# A nanobody against an arrestin-like domain

An exposed β-sheet offers a binder no easy grip. At this site on an arrestin-like N-terminal domain-containing protein from Thermogutta sp., greasy side chains lie among arginines and glutamates, so a nanobody must cover nonpolar surface while accommodating charges and backbone polar groups. All structures and effects on binding described here are computed estimates, not measurements.

Target: MEPTILVRLDSPRTTFQPGETLSGEFRLEGATREQLRAVELSVLWYTDGKGDQDLHVRHFERWAPETGDVIIPGRAFRFSTVLPKSPLSYDGLILRIRWCLRLRVFLKEGGEVHEEIPFRLGRTAPARVKLA

Starting nanobody: EVQLVESGGGLVQAGGSLRLSCAASGSISNFFVSRWYRQAPGKQRELVASILRDGTTEYVDSVKGRFTISRDNAENTLYLQMNSLKPEDTAVYYCWDIDLGRDSKDYWGQGTQVTVSS

Here is the predicted structure of the unmutated complex.
């Protein structure tokens, strides 16, 4: 009854450079078209650490029958977006900047399933702690 | 409670212009994607234009070069500037926003009528 989200990136890498294309495909299994209220795909970054999480979307796609969109379970759907120059991923002790691809599937009966694939943007090594 | 209210619709002759506004009321801090949709009589609601928080825009092909989506974050207002209007643009126009936080919630306005006469 609960759908499964299958995601495959065209590149097996977990680190991308600014200006590169993030691309791949997804498909939904274990659900019928009639069960789906909406499917959302986001490429986004957010802050992680102290204070409120700040979230920014770089790429967004949504399929919903109410707006005339077609989504067919079992069929592969392609996505592609050019990654920006900034912000780069950052692994500070107090603040972190994290990037991910997020898929969310909403059911008409209620509830959701999701898949999140983290990745790094940029070549910057993790921040080093300055000891004594 | 968040409410979206469209304004600026009306009757205009072909070739004319209109500017639609969508004001958000209530406490709003987390909108990340804003869109305009339209629905002509007897047709499904369709995407017209989309704007991301960073200013990135997207348009359906039939309005590219004629329509401009913009957002004033200080005023919490979404705009659609519609130029070179055609009778085919006649529809009810809806604004739409989504909060992509933990509970992902989208909001619809009630719509504003745009009628383009020959």
């Amino acid at each position: 009854m609960e759908p499964t989200i299958l995601v495959r990136l065209d590149s097996p890498r977990t680190t991308f450079q600014p200006g590169e294309t993030l691309s791949g495909e997804f498909r939904l299994e274990g659900a019928t078209r009639e069960q789906l209220r909406a499917v959302e795909l986001s490429v986004l970054w957010y802050t992680d650490g102290k204070g409120d999480q700040d979230l920014h979307v770089r790429h967004f796609e949504r399929w919903a029958p109410e707006t005339g969109d077609v989504i067919i379970p079992g069929r592969a759907f392609r996505f592609s977006t050019v990654l920006p120059k900034s912000p780069l991923s950052y692994d500070g002790l107090i603040l972190r900047i994290r990037w991910c691809l997020r898929l969310r599937v909403f059911l008409k009966e209620g509830g959701e399933v999701h898949e999140e694939i983290p990745f790094r943007l940029g070549r910057t090594a993790p921040a080093r702690v300055k000891l004594a | 409670e968040v409410q979206l209210v469209e304004s600026g619709g009306g009757l205009v002759q072909a070739g004319g212009s209109l500017r639609l506004s969508c004001a958000a009321s209530g406490s709003i801090s987390n909108f990340f994607v804003s869109r305009w949709y339209r629905q002509a009589p007897g047709k499904q609601r369709e995407l017209v234009a989309s704007i991301l928080r960073d200013g990135t825009t997207e348009y359906v092909d039939s309005v590219k070069g004629r329509f401009t989506i913009s957002r004033d974050n200080a005023e919490n207002t979404l705009y659609l500037q519609m130029n070179s209007l055609k009778p085919e643009d006649t529809a009810v126009y809806y604004c739409w926003d989504i909060d992509l936080g933990r509970d992902s919630k989208d909001y619809w306005g009630q719509g504003t009528q745009v009628t383009v006469s020959s």

Numbering runs sequentially along each chain rather than following an antibody scheme. Every edit is to the nanobody, and each step is compared with the reference, the best design so far.

## Step 1: Positions 100 and 106

Leu100Asp/Asp106Tyr, both in CDR3, scores below the starting design and is dropped. Leu100 originally rests on target Val57 and Phe60, while Asp106 forms a salt bridge with target Arg62. The variant cannot be placed reliably, but a carboxylate seems ill suited to that greasy patch.

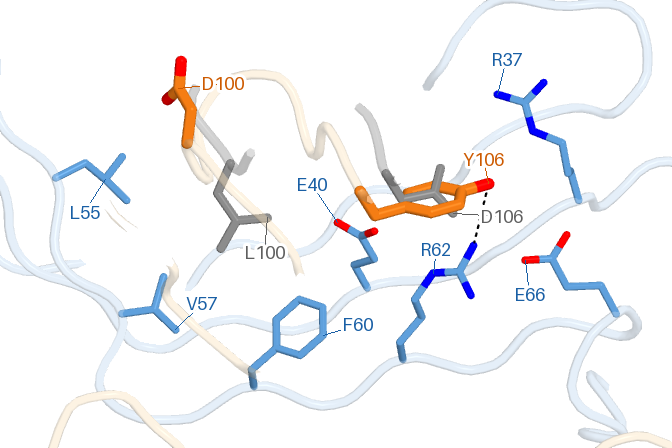
Leu100Asp/Asp106Tyr near target Val57, Phe60 and Arg62, with old side chains gray, new ones orange and target residues blue. Throughout, dashed lines are the polar contacts of just the one model drawn; only those that persist from model to model count as bonds in the text.

## Step 2: Positions 32 and 53

With Phe32Tyr/Arg53Asn, predicted binding is much stronger, giving a new reference. In CDR1, Tyr32 extends the ring's contact from target Leu55 to Val57. In CDR2, Arg53 hydrogen-bonds to the backbone of Leu55, whereas Asn53 also bonds to that of Val57 and lies against target His56. A short amide plausibly suits this exposed backbone, though either edit may contribute.

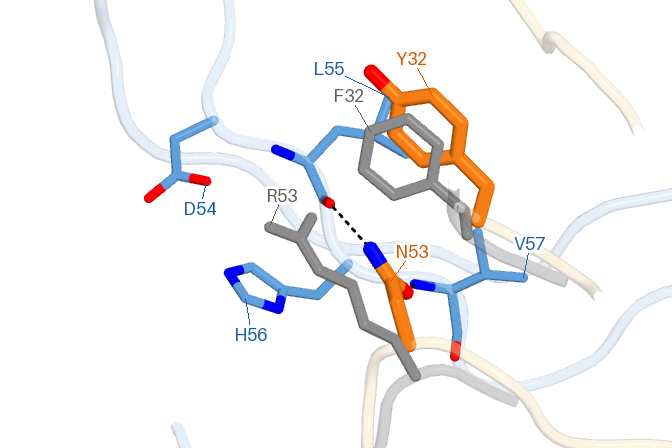
Phe32Tyr/Arg53Asn beside target Leu55, His56 and Val57.

## Step 3: Positions 53 and 101

Asn53Arg/Gly101Arg is computed to be unfavorable and is discarded. Arg53 gains a salt bridge with target Asp54 but forfeits the Val57 backbone bond. In CDR3, Gly101's backbone bond to target Arg104 disappears, and Arg101 finds no lasting partner. The new ion pair apparently cannot repay these losses.

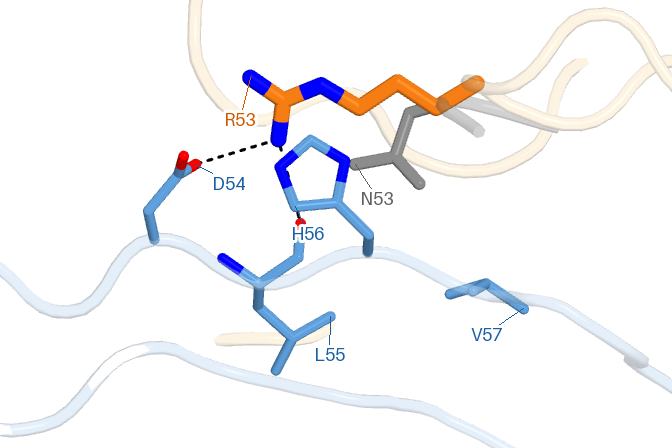
Asn53Arg with target Asp54, Leu55 and Val57.

## Step 4: Positions 30 and 32

Asn30Arg/Tyr32His scores above the reference and replaces it. His32 still lies against target Leu55 and Val57 and adds a hydrogen bond to the Leu55 backbone. Position 30, previously without steady contact, only grazes target Gln53. Imidazole's combination of packing and bonding is the likelier explanation.

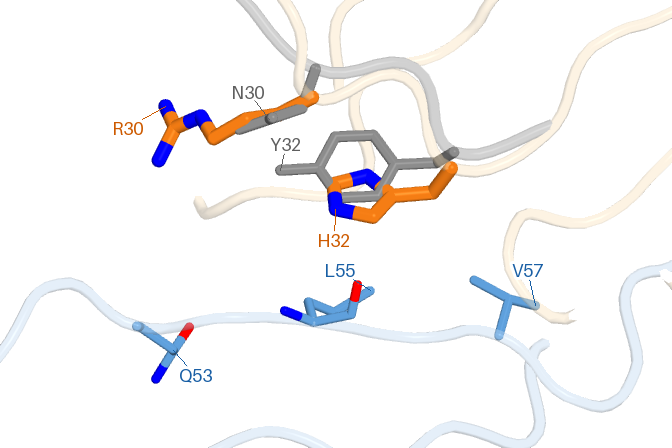
Asn30Arg/Tyr32His near target Gln53, Leu55 and Val57.

## Step 5: Positions 54 and 96

Predicted binding is far weaker with Asp54Phe/Trp96Glu, which is rejected. Binder position 54 exchanges a salt bridge with target Arg58 for packing against Val57, Arg58 and Pro84. Glu96 pairs with target Arg62 but lacks tryptophan's coverage of Phe60. Binder Trp108 also leaves target Glu66 and Thr67, suggesting a wider disturbance.

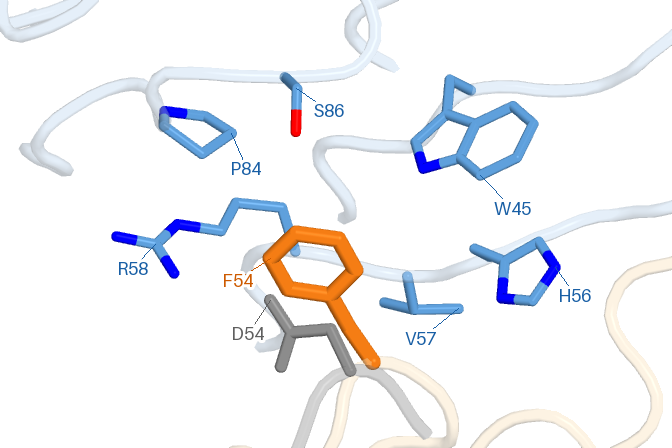
Asp54Phe among target Val57, Arg58 and Pro84.

## Step 6: Positions 103 and 106

Asp103Thr/Asp106Asn scores about level with the reference, which stays. Either residue at 103 merely brushes target Arg104. Asn106 gives up the salt bridge to target Arg62, so that pairing appears dispensable here.

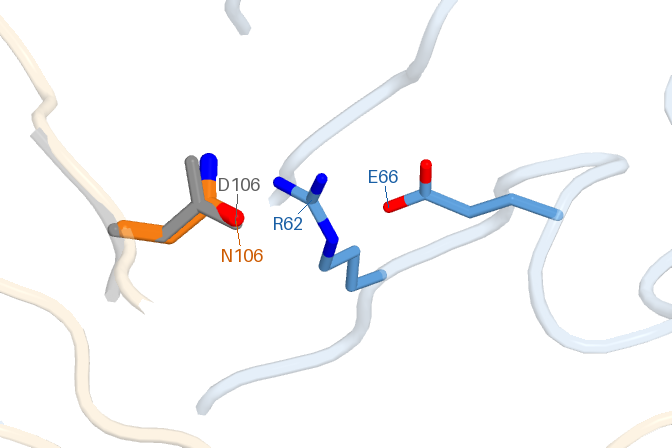
Asp106Asn near target Arg62 and Glu66.

## Step 7: Positions 35 and 103

Arg35Glu/Asp103Ser is computed to be strongly unfavorable and is set aside. Arg35 lies against target Phe60, which the shorter Glu35 scarcely reaches, while position 103 remains marginal. Arginine's long chain and flat cation suit an aromatic face, making its loss the probable cause.

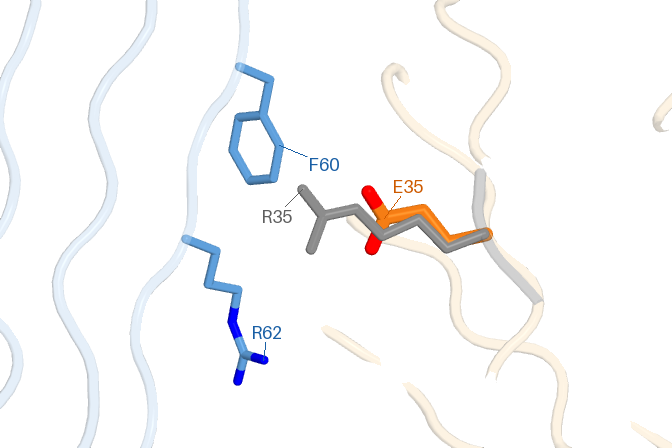
Arg35Glu beside target Phe60 and Arg62.

## Step 8: Positions 58 and 103

Glu58Asp/Asp103Gly leaves predicted binding essentially unchanged and is not adopted. Neither acid at binder position 58 holds a target contact, and Gly103 skims target Arg104 as aspartate does. Both positions seem peripheral.

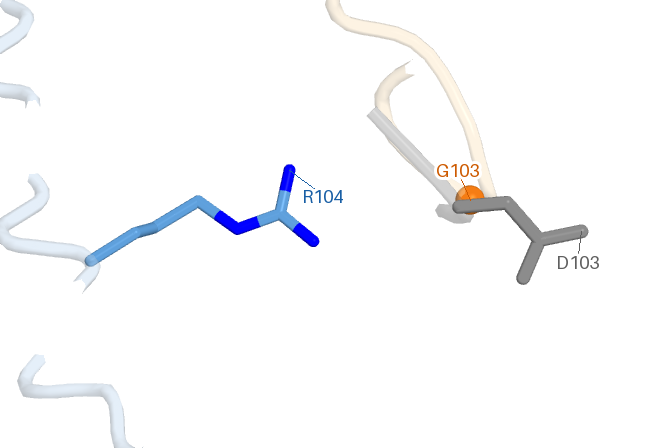
Asp103Gly near target Arg104.

## Step 9: Positions 32 and 53

His32Glu/Asn53Leu scores far below the reference and is dropped. Glu32 retains contact with target Val57 but loses Leu55, and leucine's side chain cannot replace Asn53's backbone bonds. Binder Arg30 picks up a bond to the Leu55 backbone, apparently too little to compensate.

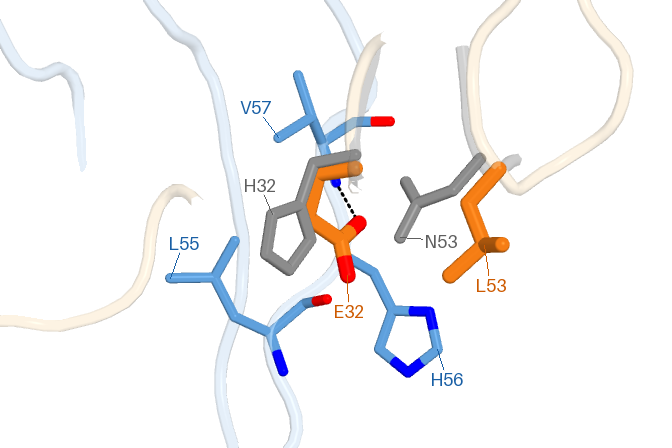
His32Glu/Asn53Leu beside target Leu55, His56 and Val57.

## Step 10: Positions 32 and 96

For His32Arg/Trp96Ala, predicted binding is much weaker, and the reference stands. The edits remove the rings that cover target Leu55 and Val57 on one side, and Phe60 and Arg62 on the other. No trustworthy pose emerges, so new contacts cannot be assessed.

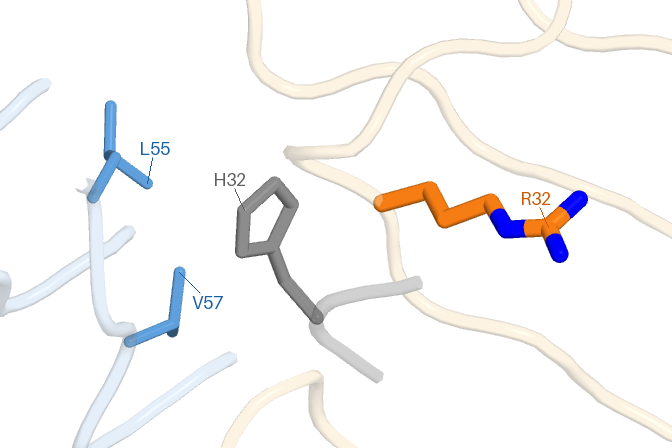
His32Arg near target Leu55 and Val57.

## Step 11: Positions 32 and 102

His32Trp/Arg102Tyr is computed to be highly unfavorable and is not kept. Trp32 preserves histidine's packing and backbone bond, while binder position 102 loses its backbone bond to target Arg104. That loss or the indole's bulk could matter, but the contacts do not explain so large a drop.

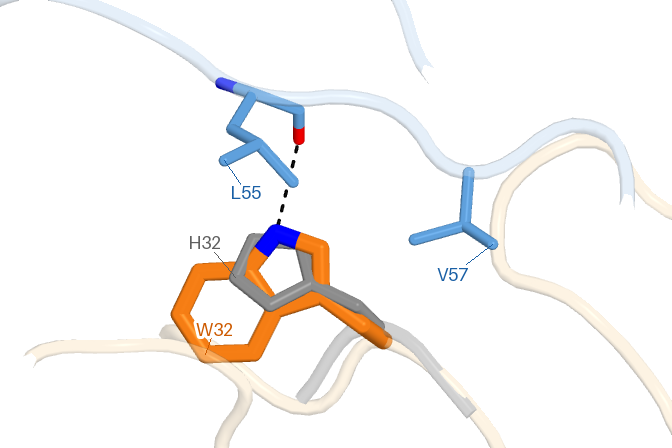
His32Trp against target Leu55 and Val57.

## Step 12: Positions 32 and 33

His32Val/Val33Met scores far below the reference and is discarded. Val32 touches target Val57 but neither covers nor bonds to Leu55. Met33 keeps target Phe60 but loses the Val57 contact that Val33 makes. Shape seems to matter here beyond hydrophobicity.

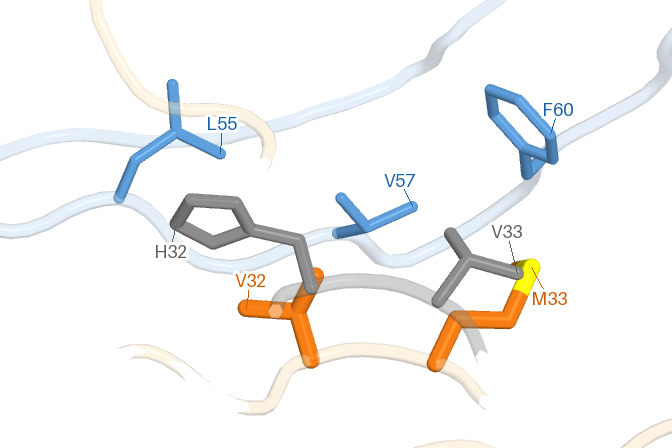
His32Val/Val33Met near target Leu55, Val57 and Phe60.

## Step 13: Positions 56 and 98

Predicted binding is stronger with Thr56Ser/Ile98Val, which becomes the reference. Binder position 56 has no persistent contact either way. Ile98 grazes target Glu40 and Arg62, and Val98 only Glu40. Each edit trims one carbon, but the contacts leave the gain unexplained.

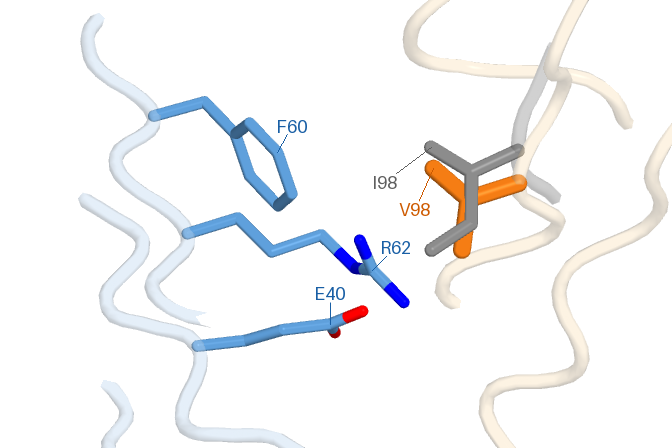
Ile98Val near target Glu40, Phe60 and Arg62.

## Step 14: Positions 53 and 96

Asn53Leu/Trp96Tyr is computed to be unfavorable and is rejected. Leu53 leans on target His56 without asparagine's backbone bonds. Tyr96 hydrogen-bonds to target Glu40 and Arg62 but no longer covers Phe60. Either exchange could account for the decline.

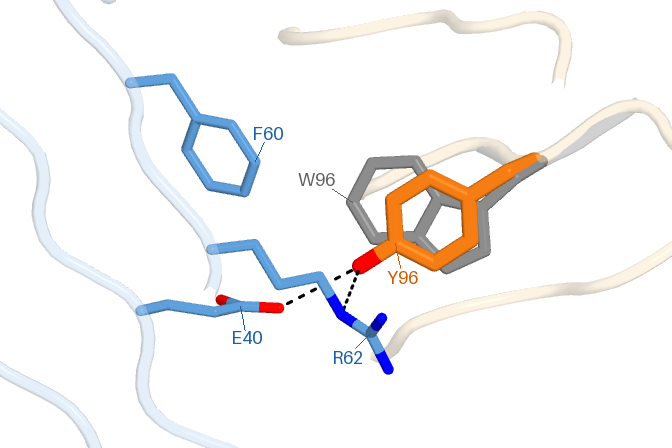
Trp96Tyr among target Glu40, Phe60 and Arg62.

## Step 15: Positions 100 and 104

Leu100Ile/Ser104Leu scores below the reference, which is retained. Ile100 shifts from target Phe60 to Leu55, Val57 and Arg104, losing the backbone bond to target Arg102. Binder position 104 trades a hydrogen bond with target Glu40 for packing against Glu112, probably a poor exchange amid charged residues.

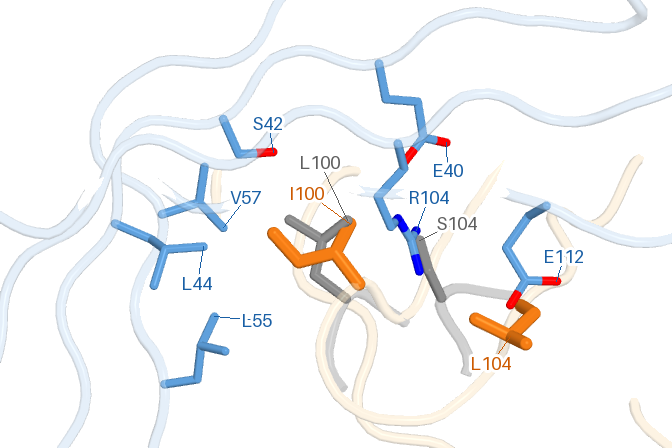
Leu100Ile/Ser104Leu near target Glu40, Leu55, Val57, Arg104 and Glu112.

## Step 16: Positions 96 and 100

With Trp96Tyr/Leu100Val, predicted binding is weaker, and the pair is dropped. Val100 keeps leucine's contacts and adds target Leu55 and Val57. Tyr96 again bonds to target Glu40 and Arg62 while leaving Phe60. That recurring loss suggests the larger indole fits better, although neither step tests tyrosine alone.

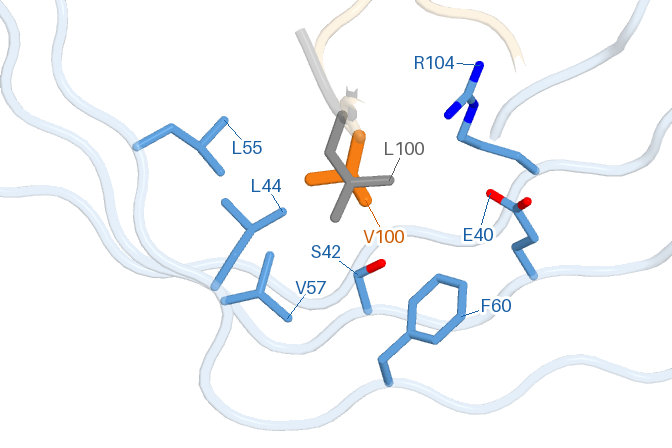
Leu100Val beside target Leu55, Val57 and Phe60.

## What the target asks of a binder

The best design comes from step 13 and carries Asn30Arg/Phe32His/Arg53Asn/Thr56Ser/Ile98Val. It scores far above the start, with a confidently predicted interface.

Final nanobody: EVQLVESGGGLVQAGGSLRLSCAASGSISRFHVSRWYRQAPGKQRELVASILNDGSTEYVDSVKGRFTISRDNAENTLYLQMNSLKPEDTAVYYCWDVDLGRDSKDYWGQGTQVTVSS

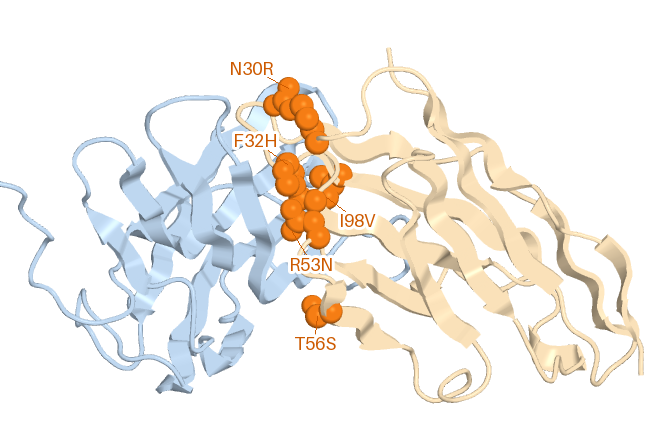
The final complex, with the target pale blue, the binder pale orange and side chains that differ from the start as orange spheres.

Because edits come in pairs, individual preferences remain inferences. The predictions favor a compact polar ring at binder position 32 to cover target Leu55, and a short amide at 53 to hydrogen-bond with the Leu55 and Val57 backbone. Around target Phe60, they favor binder Val33, Arg35, Trp96 and Leu100, which supply aliphatic, cationic and aromatic surfaces. Binder Ser104 offers a small hydroxyl to target Glu40, while framework Tyr37 and Trp108 rest on the target loop at Thr67.

Binder positions 58 and 103 appear tolerant, and 106 accepts a neutral amide. The predictions argue against acids at 32, 35, 96 or 100, leucine at 53, and sacrificing backbone bonds or coverage of Phe60 for a new salt bridge.